# Shaping a nanobody against a putative pterin-4-alpha-carbinolamine dehydratase

A helix-borne phenylalanine, touched by both CDR1 and CDR3 of the starting nanobody, marks this site on a putative pterin-4-alpha-carbinolamine dehydratase from Cystobacterineae. Every structure and verdict here comes from computation, not from an assay.

Target: MAYDRTLLTPQELQSFLAAHPQWRHEGEMLRRTYEAPSFLAGIEFVRRLAQVAEAHDHHPDIDIRWRKVSLALSTHDAGGITFRDPKLAAEADRLFAEVGSSEGPKGA

Starting nanobody: QVQLVESGGALVQPGGSLRLSCAASGFTDPPDFLRWYRQAPGKEREWVAGMLIDIGLPSYEDSVKGRFTISRDDARNTVYLQMNSLKPEDTAVYYCNVYSRRKYWGQGTQVTVSS

Folding the sequences together gives this model.
Amino acid sequence: MAYDRTLLTPQELQSFLAAHPQWRHEGEMLRRTYEAPSFLAGIEFVRRLAQVAEAHDHHPDIDIRWRKVSLALSTHDAGGITFRDPKLAAEADRLFAEVGSSEGPKGA
Amino acid sequence: QVQLVESGGALVQPGGSLRLSCAASGFTDPPDFLRWYRQAPGKEREWVAGMLIDIGLPSYEDSVKGRFTISRDDARNTVYLQMNSLKPEDTAVYYCNVYSRRKYWGQGTQVTVSS
């Protein structure tokens, strides 16, 4: 079944960016880089994110460089940002907070 | 099966208020977003306000910002558009648009702002 391809209005996009200042709108994508407390925490974050992406049938670009996980989100067949992108972005933020919460930094 | 029913449209004087409702039934999944659109005679349908449901984030077209407020009542599966300080240029048929696996539209409710 085809999913919605309606782009966010400029106002919808600006509302998201104002509420989520760690995300950037760059190259018609929403982008964020997370720095995990360890490589394994970063991998666990990605594992959890992958399950959500599969459930929503909407997948981010993921780049992992040691403890840094960079996400880029767009709806390619719509040619831009749809509601699916901030939905997944917000869930990624929640999942990352959970991974950091359960791991904690060393030396605390 | 899935139905969206708008209500609350009326004739009001400039400066008046109305609350539009969009009642949803027959949905099996929670909606991902809801938007209000309006269409004045001889004009194209335009976006007015919306909410990304999962994150609870409202947004408004510039000309209604500060005057209109979108809200929801999950228990009644209803979304509202509170319209204050109404102006003649707000005269239009107002439609709710919901996405839940596919797009759904209501039949529209007429708002007329005139003395």
């Amino acid at each position: 079944m085809a999913y919605d391809r309606t782009l966010l209005t400029p106002q919808e996009l600006q509302s998201f960016l104002a509420a989520h200042p760690q995300w950037r709108h760059e190259g018609e994508m929403l982008r964020r880089t997370y720095e995990a407390p360890s490589f394994l925490a970063g991998i666990e974050f990605v594992r959890r994110l992958a399950q959500v992406a599969e459930a929503h049938d909407h997948h981010p670009d993921i780049d992992i460089r040691w403890r840094k996980v960079s996400l880029a989100l767009s709806t390619h067949d719509a040619g831009g940002i749809t509601f699916r992108d901030p939905k997944l972005a917000a869930e990624a933020d929640r999942l990352f907070a959970e991974v950091g919460s359960s791991e904690g930094p060393k030396g605390a | 099966q899935v139905q969206l029913v708008e209500s609350g449209g009326a004739l009001v004087q400039p400066g008046g208020s109305l609350r539009l409702s969009c009642a949803a039934s027959g949905f099996t999944d929670p909606p991902d977003f809801l938007r209000w659109y309006r269409q004045a005679p001889g004009k194209e349908r335009e976006w007015v306000a919306g909410m990304l449901i999962d994150i609870g984030l409202p947004s408004y077209e510039d000309s209604v910002k500060g005057r209109f407020t979108i809200s929801r009542d999950d228990a009644r599966n209803t979304v509202y558009l509170q319209m204050n300080s109404l102006k003649p240029e707000d005269t239009a048929v107002y439609y709710c648009n919901v996405y839940s696996r596919r797009k759904y539209w209501g039949q529209g409710t007429q708002v007329t702002v005139s003395s």

Numbering is sequential along each chain, not by an antibody scheme. Each variant is made from, and compared with, the incumbent, meaning the best design so far.

## The helical face and the N-terminal loop

The first variant is D32Y+P58T+S59Y. Binder Asp32 packs on target Phe83 and pairs with Lys87, Pro58 grazes target Ser15, and Ser59 lies against target Gln11 and Glu12 while hydrogen-bonding to Ser15. The predicted consequence is greatly weakened binding. No reliable pose emerges, and the three changes cannot be separated.

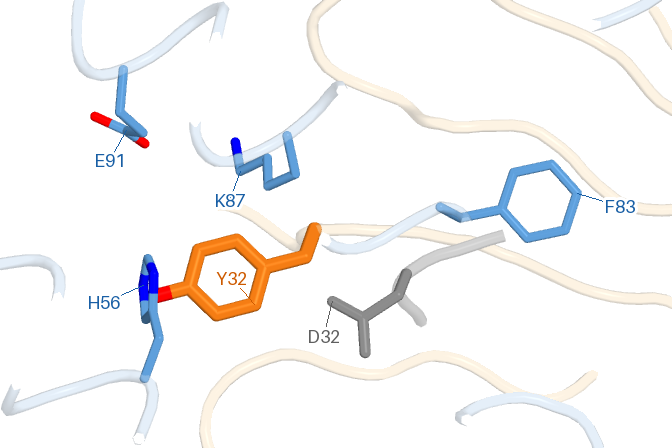
D32Y near target Phe83 and Lys87, with the old side chain gray, the new one orange and target residues blue. Only one of the repeated predictions is pictured each time, with dashes for its possible hydrogen bonds; the text counts only contacts that most of the models share.

L57I alters a CDR2 leucine resting on target Ser15, Phe16 and Ala19. No effect on affinity is expected. Isoleucine keeps Ser15 and Ala19 but misses Phe16, so either aliphatic shape seems adequate. The starting design remains the incumbent.

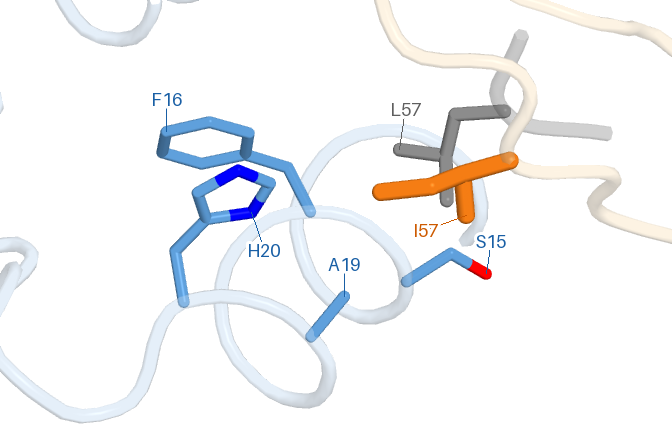
L57I beside target Ser15, Phe16 and Ala19.

K103N replaces a CDR3 lysine that forms a salt bridge with target Asp4 and a hydrogen bond with Thr6. This variant's predicted binding is on par with the incumbent's, and it is not kept. Asparagine retains only the hydrogen bond, suggesting that the salt bridge is dispensable.

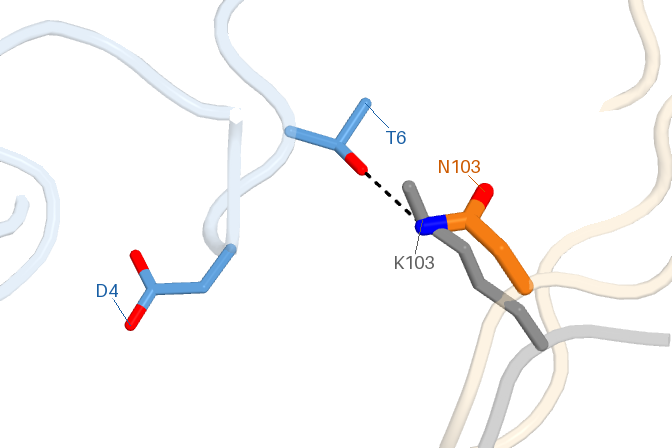
K103N beside target Asp4 and Thr6.

R35N exchanges a CDR1 arginine that hydrogen-bonds to the backbone of target Leu7 and pairs with Glu12. It appears highly detrimental to predicted binding. The complex has no convincing pose, probably because asparagine lacks the reach and charge for those interactions.

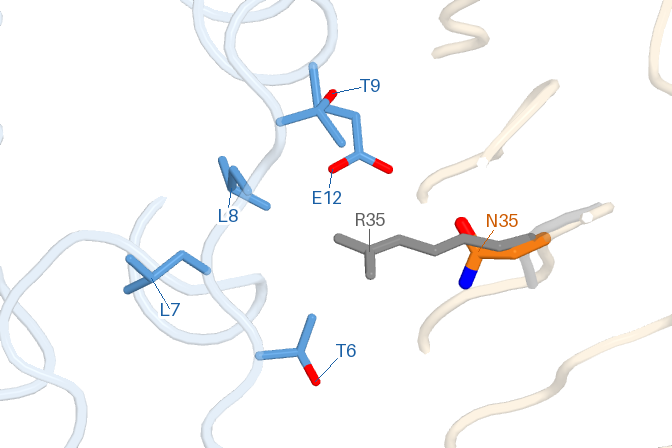
R35N, laid onto the earlier design's pose, near target Leu7 and Glu12.

## Around target Phe83, Pro86 and Glu12

L52E changes the CDR2 leucine lying on target Pro86. The computed effect is strongly unfavorable for binding, with no dependable pose. A carboxylate likely pays heavily for shedding water against this nonpolar surface.

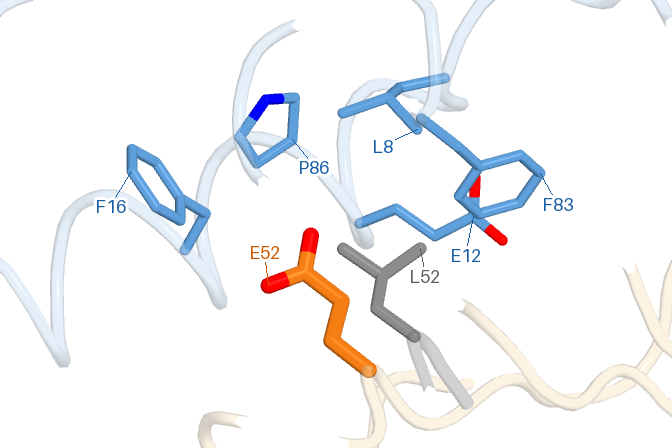
L52E near target Glu12, Phe83 and Pro86.

Y99H concerns a CDR3 tyrosine that packs on target Asp4 and Phe83 and hydrogen-bonds to the Asp4 backbone. The predicted consequence is strengthened binding, making this the new incumbent. Histidine keeps the packing without that hydrogen bond, and binder Asp32 loses its salt bridge. The smaller ring may fit better, but the contacts do not explain the gain.

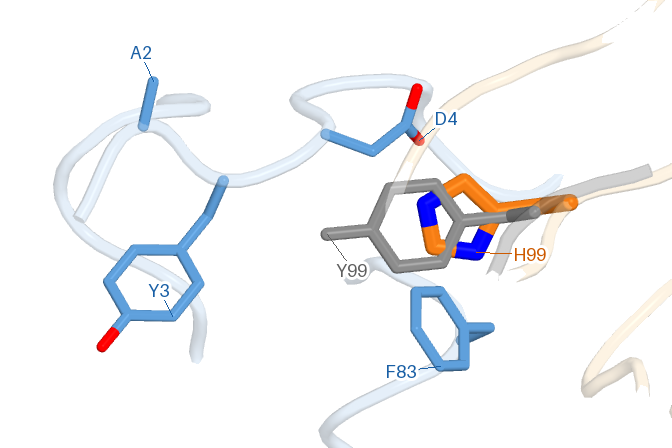
Y99H beside target Asp4 and Phe83.

F33H swaps a CDR1 ring that packs on target Phe83. Affinity is expected to stay about level, so Phe33 remains in the binder. Histidine holds Phe83 and adds a hydrogen bond to target Glu12, whose benefit may be offset by the cost of burying a polar group.

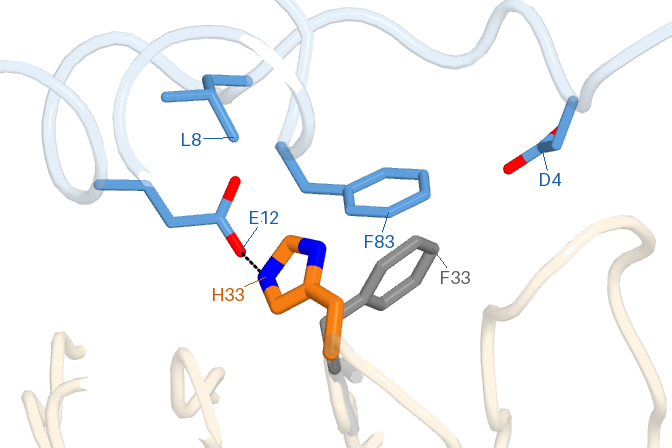
F33H beside target Glu12 and Phe83.

S59Y now comes alone, at a serine that in this incumbent packs on target Glu12. Its modelled binding is far weaker than the incumbent's, and no trustworthy pose is found. Tyrosine is probably too bulky so close to the helix, which could also account for the first variant's result.

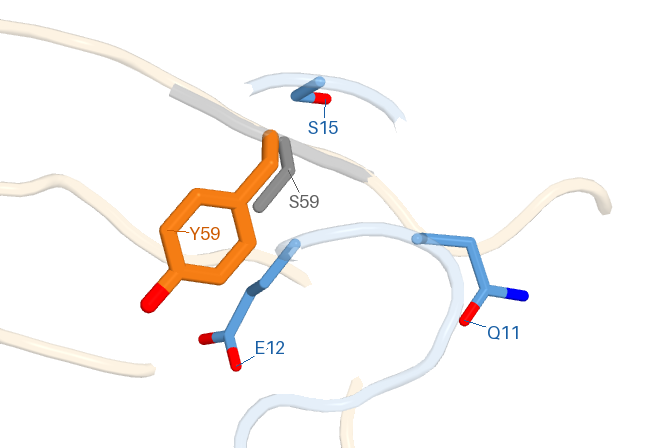
S59Y, laid onto the earlier design's pose, near target Gln11, Glu12 and Ser15.

F33L+D54E+K103E touches all three CDRs. Binder Phe33 rests on target Phe83, Asp54 pairs with target Lys87, and Lys103 hydrogen-bonds to target Thr6. The combination appears beneficial to predicted binding and becomes the incumbent.

Leu33 keeps Phe83, which binder Leu52 now also reaches, and binder Asp32 regains its salt bridge with Lys87. Glu54 packs on Lys87 and pairs with target Arg94, though it nears the like-charged Glu91. Glu103 similarly sits close to target Asp4. Better packing may outweigh these repulsions, but this variant cannot credit any one change.

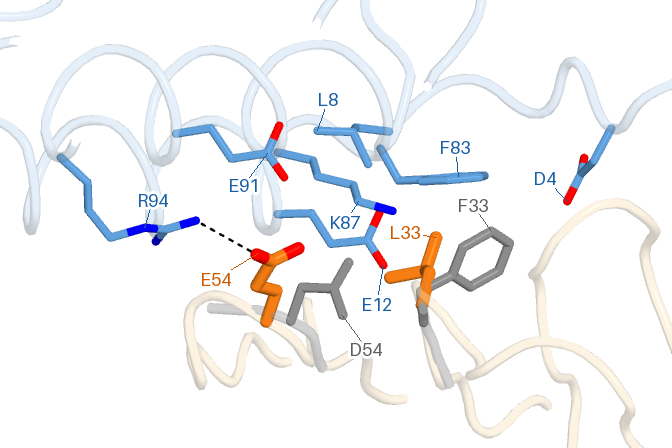
D54E and F33L among target Phe83, Lys87, Glu91 and Arg94.

G50K adds a side chain to a CDR2 glycine that only brushes target Glu12. The computed effect on binding is severely unfavorable, and the pose becomes uncertain. Although lysine could complement the glutamate, there is probably no room for it.

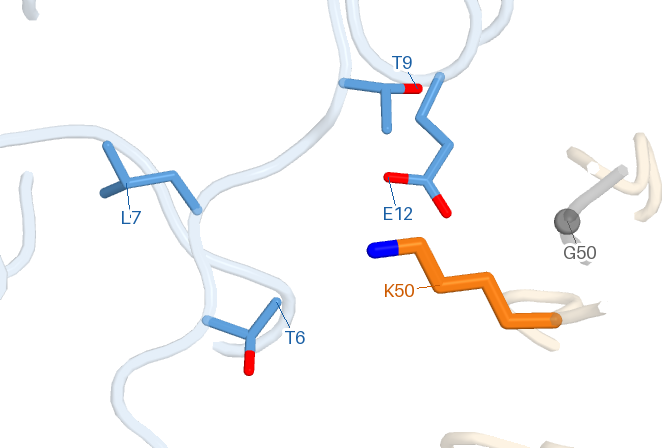
G50K near target Thr9 and Glu12.

## The nonpolar patch from Phe16 to Phe83

I55L modifies a CDR2 isoleucine nestled against target Phe16, Pro86 and Ala90. The predicted consequence is tighter binding, and the change is carried forward. Leucine touches the same residues, while binder Glu54 stops packing on Lys87. The contacts offer no explanation, though branching farther from the backbone may suit this patch.

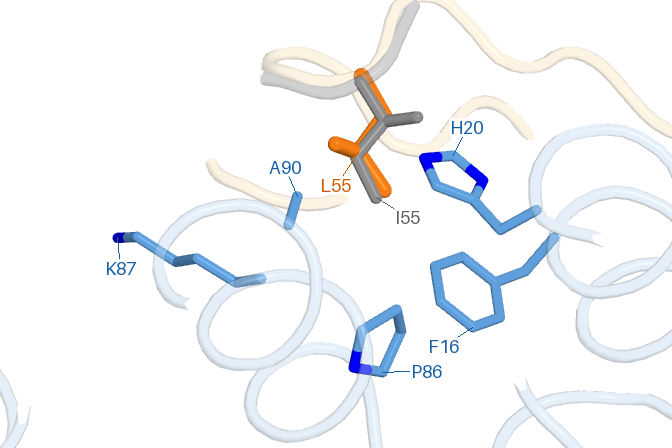
I55L among target Phe16, Pro86 and Ala90.

In L33F+L57I+S100L, the outgoing Leu33 packs on target Phe83, Leu57 on Phe16 and Ala19, and Ser100 skims Asp4 and Phe83. The expected effect on affinity is sharply detrimental. Phe33 still meets Phe83, Ile57 adds Ser15, and Leu100 finds no stable partner. Binder Glu54 gains a salt bridge to Lys87 as Asp32 loses its own. Binder Trp47 loses its hydrogen bond to Glu12, and Leu52 leaves Phe83. This variant alone cannot apportion the blame.

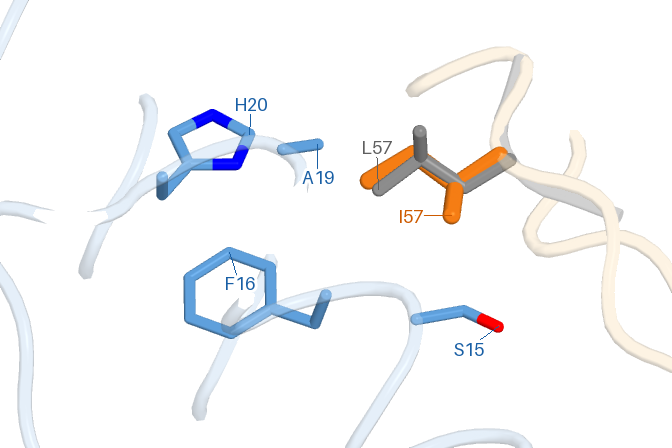
L57I beside target Ser15, Phe16, Ala19 and His20.

L57I by itself again replaces the leucine on target Phe16 and Ala19. Here modelled binding matches the incumbent's, and leucine stays. Isoleucine keeps both contacts and adds Ser15, to which binder Ser59 now hydrogen-bonds. Extra contacts need not bring a gain, and this change is unlikely to explain the preceding loss.

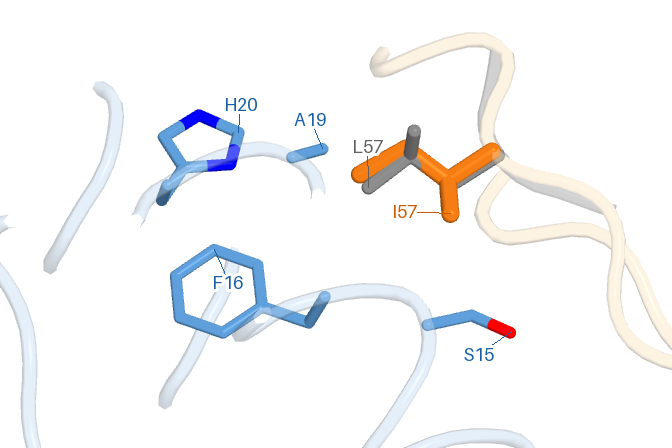
L57I alone, against target Ser15, Phe16 and Ala19.

L33F by itself restores the ring at the leucine facing target Phe83. It appears very damaging to predicted binding. Phenylalanine touches Phe83 and target Thr6, but the binder loses Trp47's hydrogen bond to Glu12, Leu52's contact with Phe83 and Arg101's backbone hydrogen bond to Asp4. The ring may keep neighboring residues from seating properly. Leu33 thus matters in this background, and its removal could explain the recent triple variant's loss.

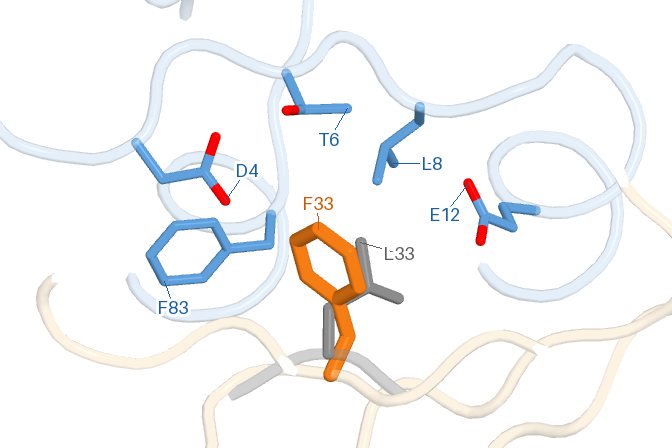
L33F near target Thr6, Glu12 and Phe83.

## CDR2 and the target's N-terminal stretch

L52I+L55F+R101D alters three engaged residues. Binder Leu52 packs on target Phe83 and Pro86, and Leu55 on Phe16, Pro86 and Ala90. Arg101 lies on target Met1 and makes a backbone-to-backbone hydrogen bond with Asp4. The computed effect is unfavorable for binding.

Ile52 merely grazes target Leu8 and Glu12, and Asp101 has no lasting contact. Phe55 adds target His20, but binder Leu57 loses Phe16. The lost packing plausibly costs more than the ring supplies, though no change is isolated.

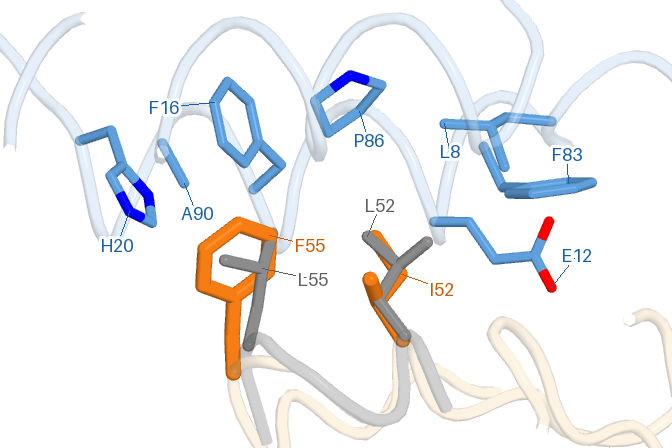
L55F and L52I among target Phe16, His20, Phe83 and Pro86.

R35Y revisits the arginine linking the backbone of target Leu7 with Glu12. The predicted consequence is much weaker binding, with no credible pose. Tyrosine is long and can donate a hydrogen bond, yet like asparagine it is uncharged, which suggests that arginine's charged, multiple-donor tip is what counts.

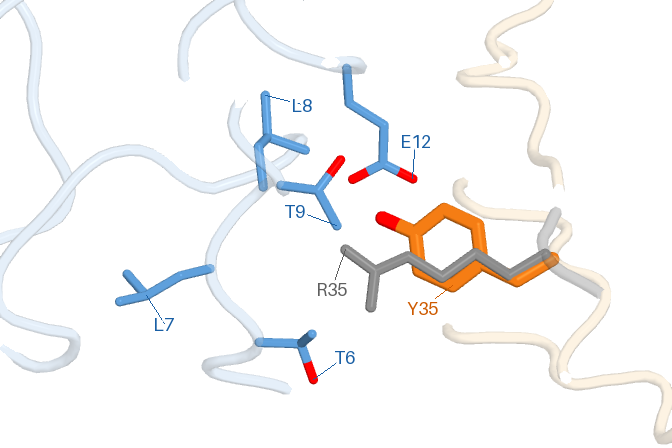
R35Y, laid onto the earlier design's pose, near target Leu7 and Glu12.

## The whole interface

The best design carries F33L+D54E+I55L+Y99H+K103E. It is predicted to bind far better than the start, with a confidently modelled interface.

Final nanobody: QVQLVESGGALVQPGGSLRLSCAASGFTDPPDLLRWYRQAPGKEREWVAGMLIELGLPSYEDSVKGRFTISRDDARNTVYLQMNSLKPEDTAVYYCNVHSRREYWGQGTQVTVSS

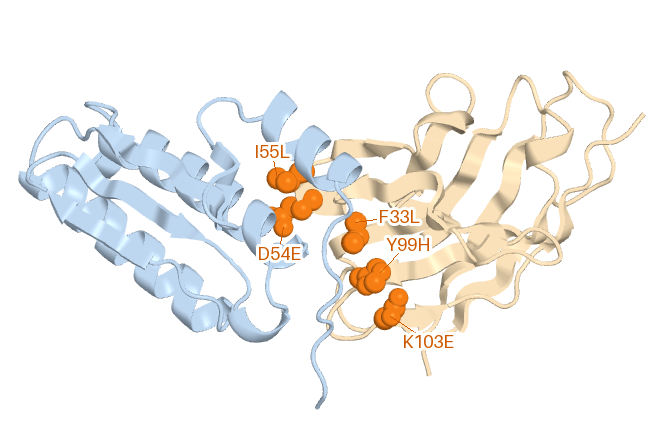
The final complex, with the target pale blue, the binder pale orange and side chains that differ from the start as orange spheres.

The predictions favor a polar anchor beside close nonpolar packing. The anchor is binder Arg35, which holds target Glu12 and the Leu7 backbone, with framework Trp47 also bonding to Glu12. Binder leucines at 33, 52 and 55 cover target Phe83, Pro86, Phe16 and Ala90, while position 57 accepts leucine or isoleucine. Against target Asp4 and Phe83, histidine is preferred to tyrosine at binder position 99.

Binder Asp32 pairs with target Lys87, and Arg101 meets the target's N-terminal loop, but neither is tested alone. Binder Glu54 and Glu103 are of uncertain value, since both end up near like charges without a salt bridge.

The predictions disfavor uncharged replacements for binder Arg35, an acid at 52, a return to phenylalanine at 33, and large side chains at 50 and 59, where glycine and serine appear to leave the target's helix the room it needs.